# Substitutions in a nanobody against a bacterial VOC domain-containing protein

The surface covered by this nanobody, on a bacterial VOC domain-containing protein, combined largely hydrophobic strands with a polar loop and a loop bearing proline and tryptophan. All structures and effects on binding were computed, and none was tested in the laboratory.

Target: MTNRKYEYVASCNGHFEIALRVENFQEVDKTYQKLIDFGATSILEPTTEPWGQRTCYISDPEGNLVEIGSFNKD

Starting nanobody: QVQLVESGGGLVRPGGSLRLSCAASGSLLTILIGGWYRQAPGKQRELVARITRGGSANYADSVKGRFTISRDNAKNAVYLQMNSLKPEDTAVYYCNAIIDSGNIRYYWGQGTQVTVSS

This is the structural model for those sequences.
């Protein structure tokens, strides 16, 4: 199941930041690809950060930044 | 047209300090996510630190406790305070940011050299 954590901070252009926490690294990549297939724009492809988080960023169709991440390798 | 400009690099002895600055040029923009990468000669570029708009920061293990990333939203700037510098910190340091200026885009600076040597 997907864990979600909402974080909104309006930008100077009225856009918001949304953080989605998912079950594991594989779910980060799957969710990224699903959102791209559904019309999101890639900002940063999934990568494993040096602090152990797998993270990607996309822009949703409304222009908001969405972070998708997980600390769980498995 | 948005540009990221780094400054503050230089030559410093081991144990010294430097403060890197990264300013986003342009009007009506918001830095959403700021970050610093570095690339030493012969090595891959590595992420050193990242900071969210709300100020939450993450660091590579090799710099935890020595480096501090921060931001000034009014100045559209991101900073890296580097203390207790070691020869292995020698690298070109690149600012990067996800910026909303009407469209959300990922930007890189051109880099600033940090050299830690006796």
């Amino acid at each position: 199941m997907t864990n979600r954590k909402y974080e909104y901070v309006a930008s100077c252009n009225g856009h918001f930041e949304i953080a989605l926490r998912v079950e594991n690294f594989q779910e980060v990549d799957k969710t990224y690809q699903k959102l791209i297939d559904f019309g999101a724009t890639s900002i940063l492809e999934p990568t494993t950060e040096p602090w152990g988080q797998r993270t990607c960023y996309i822009s949703d169709p409304e222009g908001n930044l969405v972070e998708i991440g997980s600390f769980n390798k498995d | 047209q948005v540009q990221l400009v780094e400054s503050g690099g230089g030559l410093v002895r081991p144990g010294g300090s430097l403060r890197l600055s990264c300013a986003a040029s342009g009007s009506l923009l918001t830095i959403l996510i700021g970050g610093w990468y570095r690339q030493a000669p012969g090595k891959q570029r590595e992420l050193v630190a990242r900071i969210t708009r709300g100020g939450s920061a993450n660091y590579a293990d090799s710099v935890k406790g020595r480096f501090t990333i921060s931001r000034d939203n009014a100045k559209n700037a991101v900073y890296l305070q580097m203390n207790s510098l070691k020869p292995e910190d020698t690298a070109v340091y690149y600012c990067n940011a996800i910026i909303d200026s009407g469209n959300i885009r990922y930007y890189w600076g051109q880099g600033t050299q940090v050299t830690v040597s006796s």

Residues are numbered sequentially along each chain, without an antibody numbering scheme. Each round altered the template, the best nanobody up to that point.

## 1. Ile104→Gly

Ile104 in CDR3 lay against the target's Ile43, Asn64 and Leu65. With glycine, predicted binding was weaker, and the template was retained. No reliable pose emerged, but removing the side chain probably uncovered part of this hydrophobic patch.

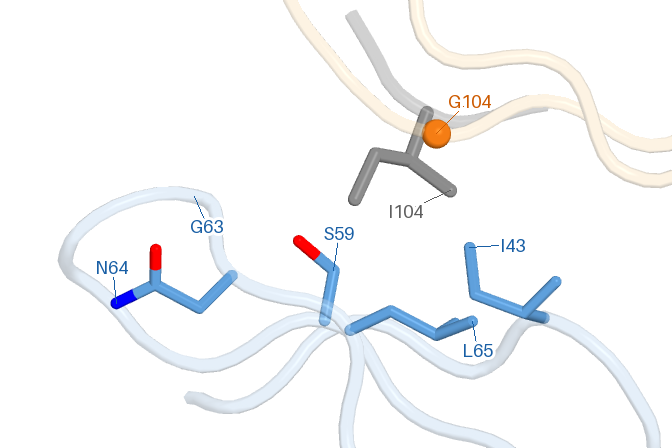
Ile104→Gly overlaid on the template pose near target Ile43, Asn64 and Leu65, with the old side chain gray, the new residue orange and target residues blue. Dashes in these pictures mark polar contacts in a single prediction; the text goes by what most predictions agree on, which may be fewer bonds.

## 2. Asp100→Asn + Tyr106→Glu

In CDR3, Asp100 hydrogen-bonded to target Ser11, Asn13 and His15, while Tyr106 rested on target Leu44. The pair was inferior by the score and was dropped. The pose was uncertain; a charge beside leucine may have been unfavorable, although neither substitution was isolated here.

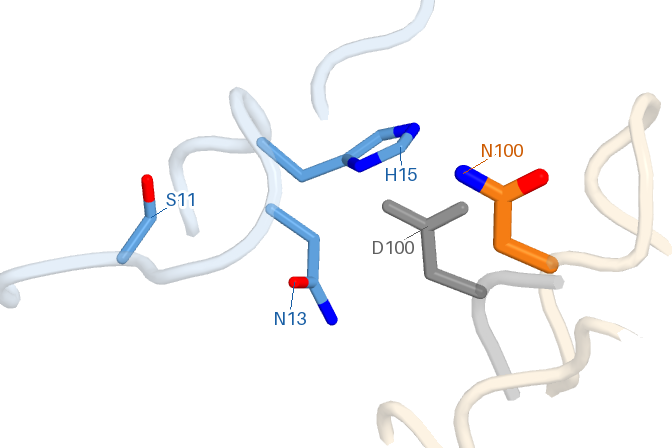
Asp100→Asn with target Ser11, Asn13 and His15.

## 3. Ile98→Val

Ile98 in CDR3 contacted the target's Ile43, Tyr57 and Leu65. Valine left predicted affinity about the same and was not adopted. A smaller branched side chain may have sufficed, but the variant could not be placed with confidence.

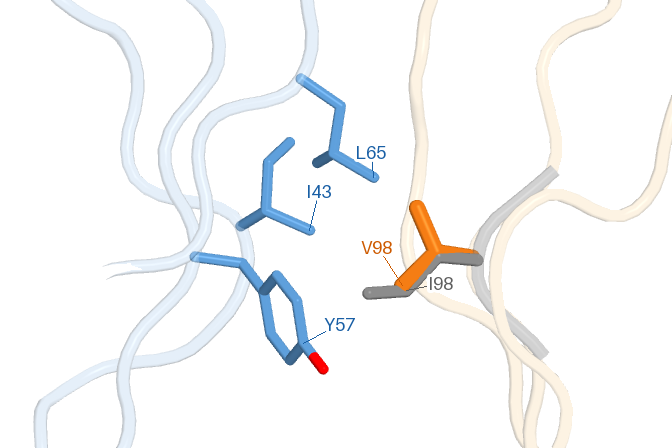
Ile98→Val with target Ile43, Tyr57 and Leu65.

## 4. Leu32→Arg

Leu32 in CDR1 sat against target Glu17 and Leu65. Predicted binding was essentially unchanged, so leucine stayed. Arginine kept both contacts, formed a salt bridge with Glu17 and hydrogen-bonded to the target's Phe16 backbone. Losses at nanobody Arg53, Asp100 and Ile104 may have offset these gains.

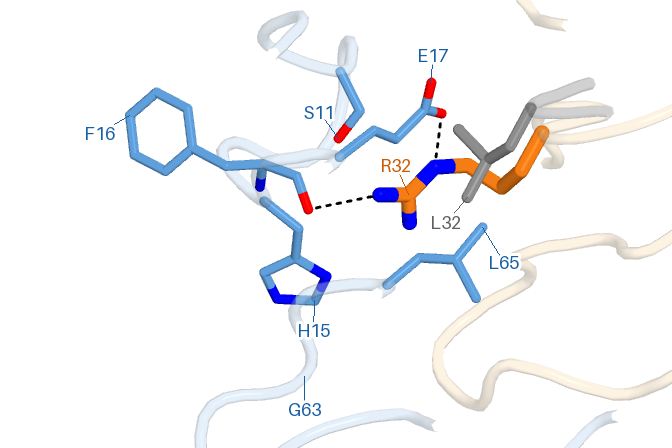
Leu32→Arg with target Phe16, Glu17 and Leu65.

## 5. Ile98→Phe

Ile98, nestled among target Ile43, Tyr57 and Leu65, was replaced with an aromatic residue. Predicted affinity was lower, and the template stood. Without a dependable pose the cause was unclear, though a rigid ring may have suited the site less well than a compact aliphatic group.

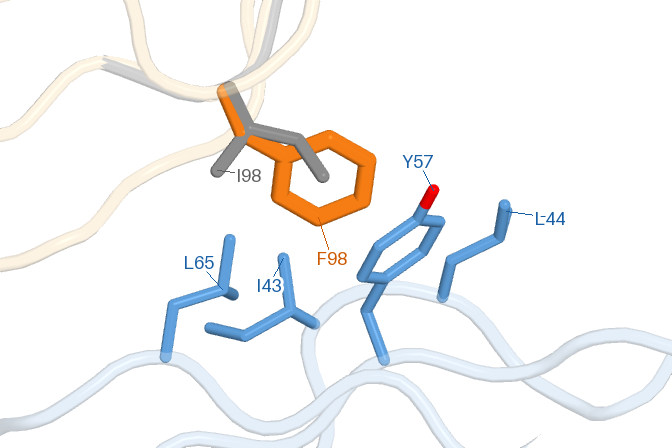
Ile98→Phe overlaid on the template pose near target Ile43, Leu44, Tyr57 and Leu65.

## 6. Arg53→Leu + Ile104→Val

Arg53 in CDR2 touched target Val9 and Glu17 and hydrogen-bonded to the Ala10 backbone; Ile104 covered target Ile43, Asn64 and Leu65. The variant was level with the template by the score and was set aside. The pose shifted, bringing Leu53 against target His15, Phe16 and Leu65 and leaving Val104 on Ile43 alone. New contacts, including a hydrogen bond from nanobody Thr52 to target Glu17, perhaps balanced those lost.

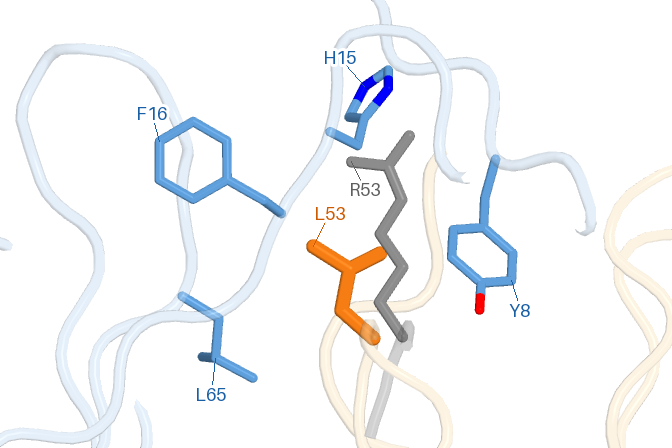
Arg53→Leu near target His15, Phe16 and Leu65, with the template overlaid on the new pose.

## 7. Ile33→Val

Ile33 in CDR1 leaned on target Tyr57. Predicted binding was stronger with valine, and this variant became the template. Val33 still met Tyr57, so the contacts did not explain the gain.

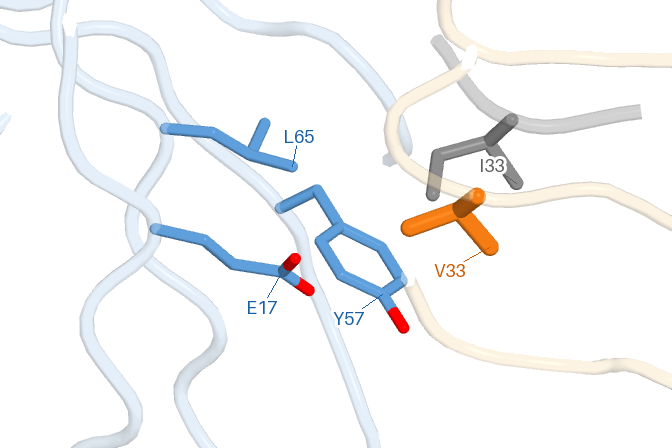
Ile33→Val with target Glu17, Tyr57 and Leu65.

## 8. Asp100→Asn

In this template, Asp100 hydrogen-bonded to target Asn13 and His15. Asparagine made no appreciable difference to predicted affinity and was not kept. It only grazed His15, and nanobody Thr30 lost its hold on target Ser11 and Cys12, leaving the neutral outcome unexplained. The result suggested that Tyr106→Glu had been the costlier substitution in round 2, albeit on a different template.

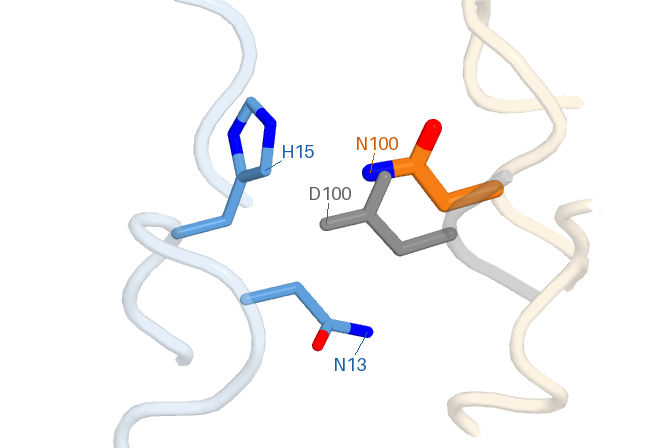
Asp100→Asn with target Asn13 and His15.

## 9. Asn58→Val + Ser101→Leu

Asn58 in CDR2 lay on target Trp51, and Ser101 in CDR3 brushed target Asn13. Predicted binding was far weaker, and both substitutions were discarded. No credible pose was obtained. Either swap of a polar group for a hydrophobic one could have disturbed the nanobody's local structure or its fit.

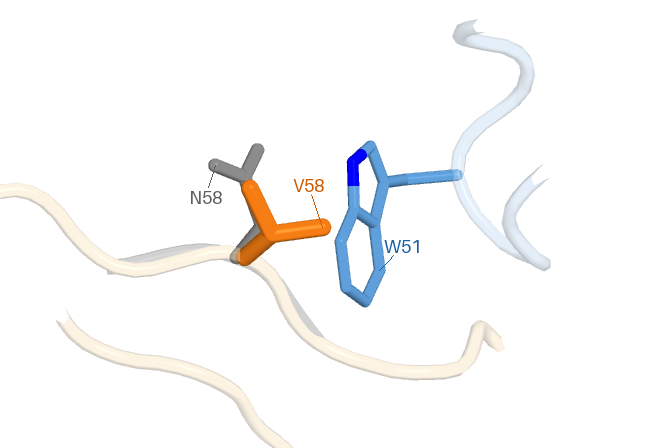
Asn58→Val overlaid on the template pose near target Trp51.

## 10. Thr52→Lys

Thr52 in CDR2 had no consistent contact with the target. The lysine variant was superior by the score and became the template. Its longer, positively charged side chain formed a salt bridge with target Glu67. This apparently outweighed the like charge of nearby target Arg21 and the loss of the hydrogen bond from nanobody Asp100 to target Asn13.

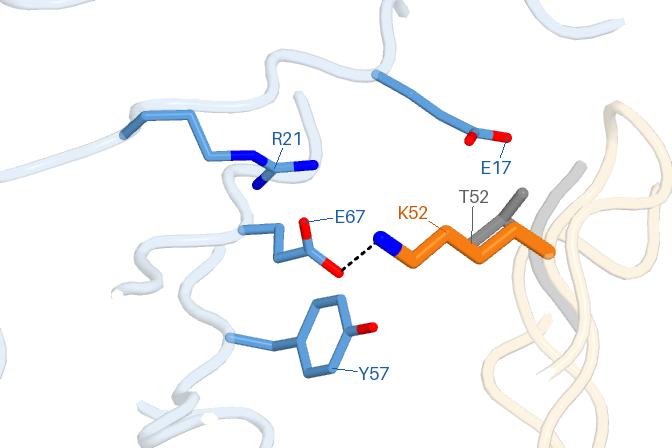
Thr52→Lys with target Arg21 and Glu67.

## 11. Leu32→Met + Tyr59→Met

Leu32 contacted target Glu17 and Leu65, whereas Tyr59 in CDR2 scarcely reached target Trp51. Predicted affinity was higher, and both substitutions were carried forward. Met32 lay against target Ser11 and Leu65, Met59 remained peripheral, and nanobody Arg53 gained a hydrogen bond to the target's Val9 backbone. Methionine's flexibility may have improved the fit at position 32, but the two effects were not separated.

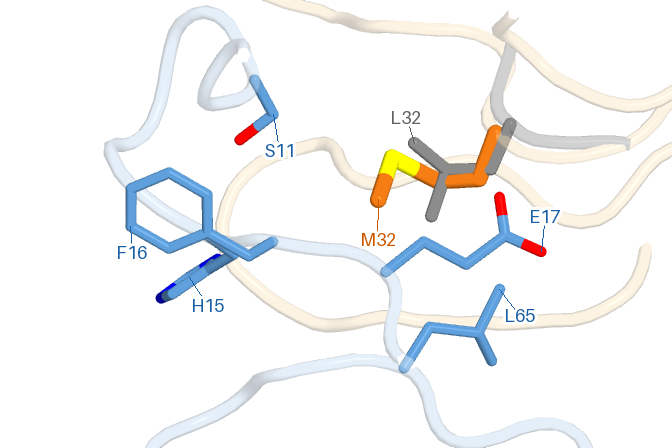
Leu32→Met with target Ser11, Glu17 and Leu65.

## 12. Thr30→Ile

Thr30 in CDR1 touched target Ser11 and hydrogen-bonded to the Cys12 backbone. Isoleucine proved inferior by the score, so threonine remained. Ile30 made only glancing contact with target Asn13, while nanobody Arg53 lost target Val9 and Asp100 stopped packing against Ser11. A larger side chain with no hydroxyl probably matched this polar loop poorly.

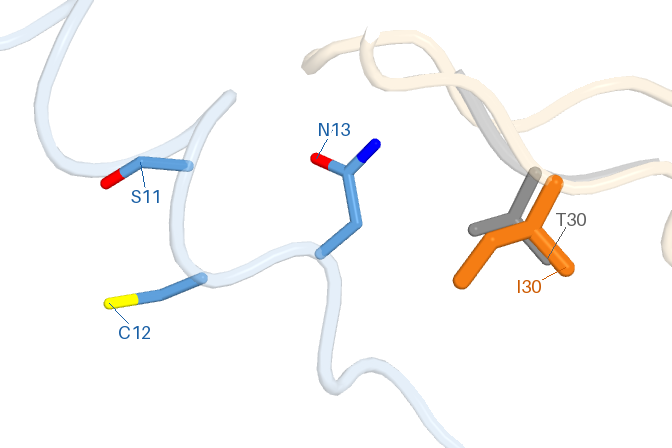
Thr30→Ile with target Ser11, Cys12 and Asn13.

## 13. Ile98→Phe + Asp100→His

Ile98 occupied the target's Ile43, Tyr57 and Leu65 patch, and Asp100 hydrogen-bonded to target Ser11, Asn13 and His15. Predicted affinity was much lower, and the pair was rejected. Phe98 kept the patch and added target Leu44, but His100 held only His15, and nanobody Leu28 and Thr30 lost their hydrogen bonds to the loop. The bulkier rings may have pushed the nanobody off that loop; phenylalanine had already been unfavorable alone.

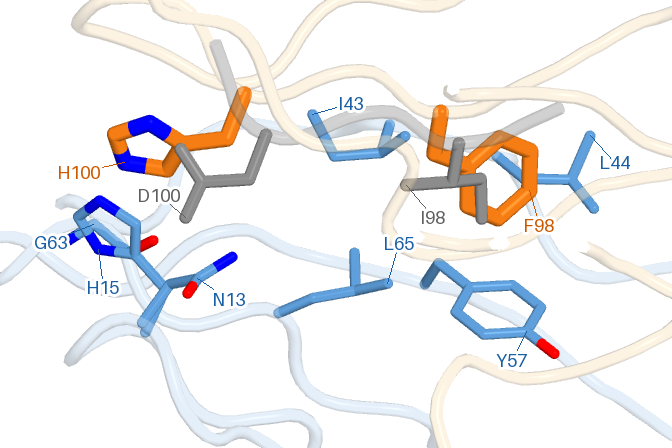
Ile98→Phe + Asp100→His with target Asn13, His15, Ile43, Leu44, Tyr57 and Leu65.

## 14. Tyr106→Met

Tyr106 rested on target Leu44. Methionine gave stronger predicted binding and entered the template. The contact partner was unchanged, so a better fit of the flexible, nonpolar chain against leucine was only a possible explanation.

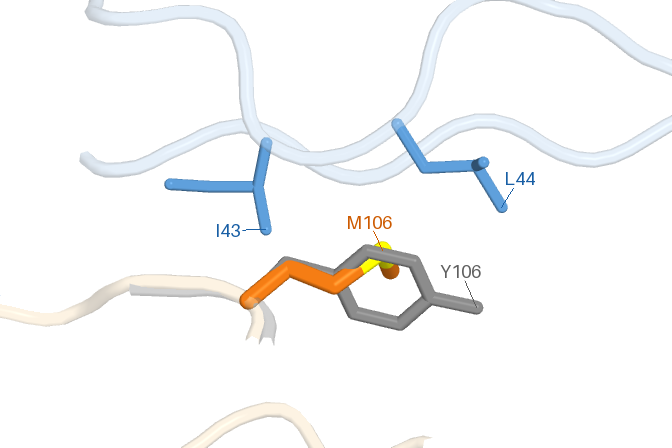
Tyr106→Met with target Ile43 and Leu44.

## 15. Leu28→Tyr

Leu28 in CDR1 hydrogen-bonded through its backbone to target Asn13. By the score, tyrosine was neither superior nor inferior, and leucine was retained. The bond persisted, as expected of an interaction that did not involve the side chain.

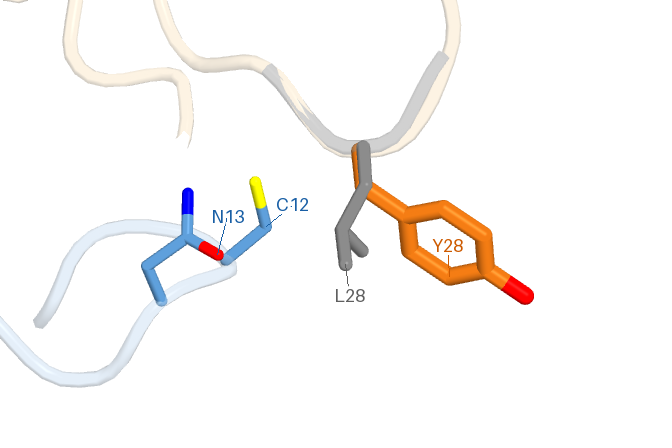
Leu28→Tyr with target Cys12 and Asn13.

## 16. Asp100→Thr

Asp100 both packed against and hydrogen-bonded to target Ser11, Asn13 and His15. Predicted binding was weaker with threonine, and the template was kept. Thr100 barely reached His15, nanobody Leu28 lost its backbone bond, and Thr30 moved its hydrogen bond from target Cys12 to Asn13. Because asparagine had also shed contacts without a penalty, threonine's shorter, branched shape may have mattered more than the missing charge.

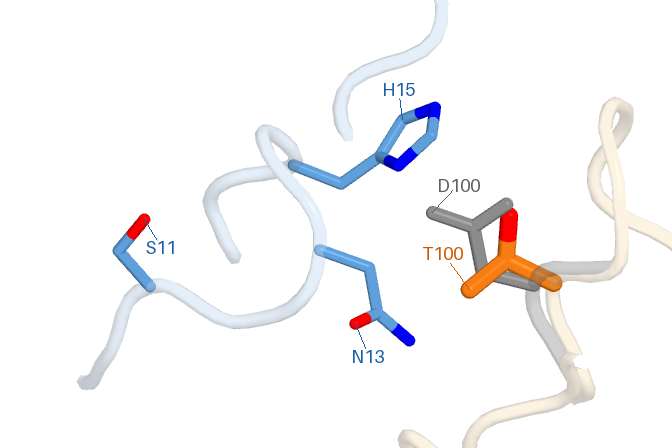
Asp100→Thr with target Ser11, Asn13 and His15.

## 17. Arg50→Trp

Arg50 in CDR2 formed a salt bridge with target Glu49 and lay against target Trp51. Tryptophan gave far lower predicted affinity and was abandoned. The pose was unresolved, but a bulky neutral ring could not have kept the salt bridge and may have crowded Trp51.

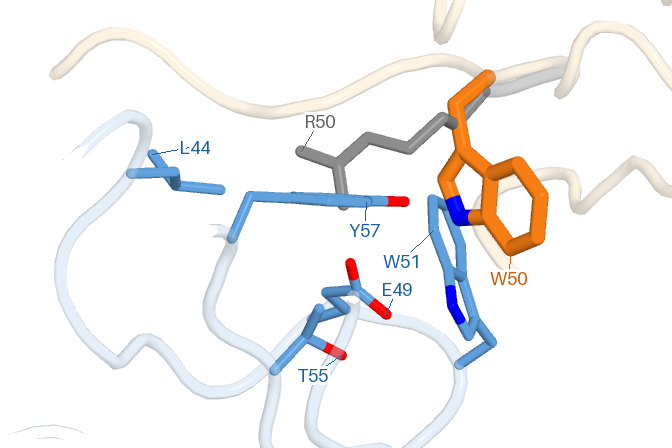
Arg50→Trp overlaid on the template pose near target Glu49 and Trp51.

## 18. Gly54→His

Gly54 in CDR2 made marginal contact with target Glu7. Predicted binding hardly changed, and glycine stayed. His54 merely skimmed target Tyr8, consistent with a position at the rim of the interface.

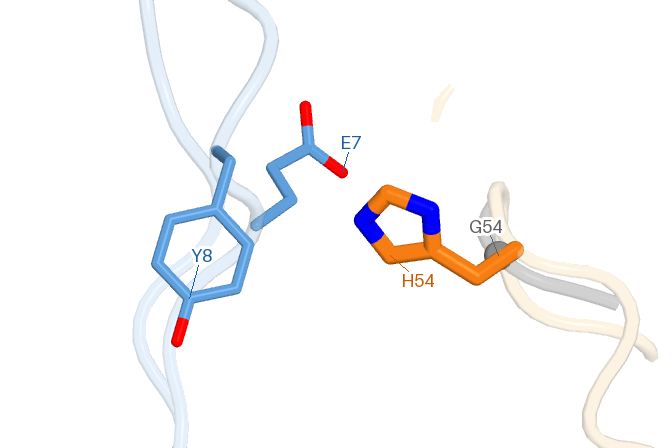
Gly54→His with target Glu7 and Tyr8.

## The final design and what the target favors

The best design, from round 14, carried Leu32→Met + Ile33→Val + Thr52→Lys + Tyr59→Met + Tyr106→Met. Its predicted binding was far stronger than that of the starting nanobody, and its interface was modelled with confidence.

Final nanobody: QVQLVESGGGLVRPGGSLRLSCAASGSLLTIMVGGWYRQAPGKQRELVARIKRGGSANMADSVKGRFTISRDNAKNAVYLQMNSLKPEDTAVYYCNAIIDSGNIRMYWGQGTQVTVSS

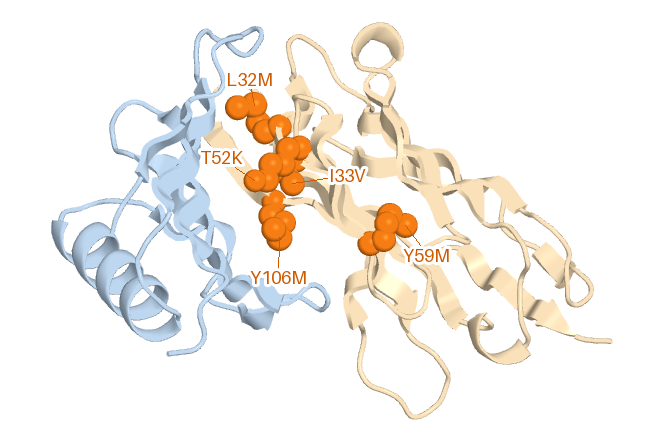
The final complex, with the target pale blue, the nanobody pale orange and side chains that differ from the start shown as orange spheres.

On the target's hydrophobic strands, the predictions favored moderately sized aliphatic side chains. Nanobody Ile98 and Ile104 covered target Ile43 and Leu65, Val33 met Tyr57, and Met106 met Leu44. Met32, adopted together with Met59, lay across target Ser11, Glu17 and Leu65.

Positive charge was favored opposite two target glutamates, with nanobody Arg50 at Glu49 and Lys52 at Glu67, although Arg32 at Glu17 brought no net gain. Nanobody Leu47, Asn58 and Ala60 helped enclose the target's Pro50–Trp51 loop. Along the target's Ser11–His15 loop, the predictions favored small polar partners: threonine at nanobody position 30, and aspartate or asparagine at 100.

The predictions disfavored Gly104, Phe98, Ile30, Thr100 and especially Trp50 in the nanobody. Glu106, His100 and the Val58 + Leu101 pair were also suspect, though seen only in combinations.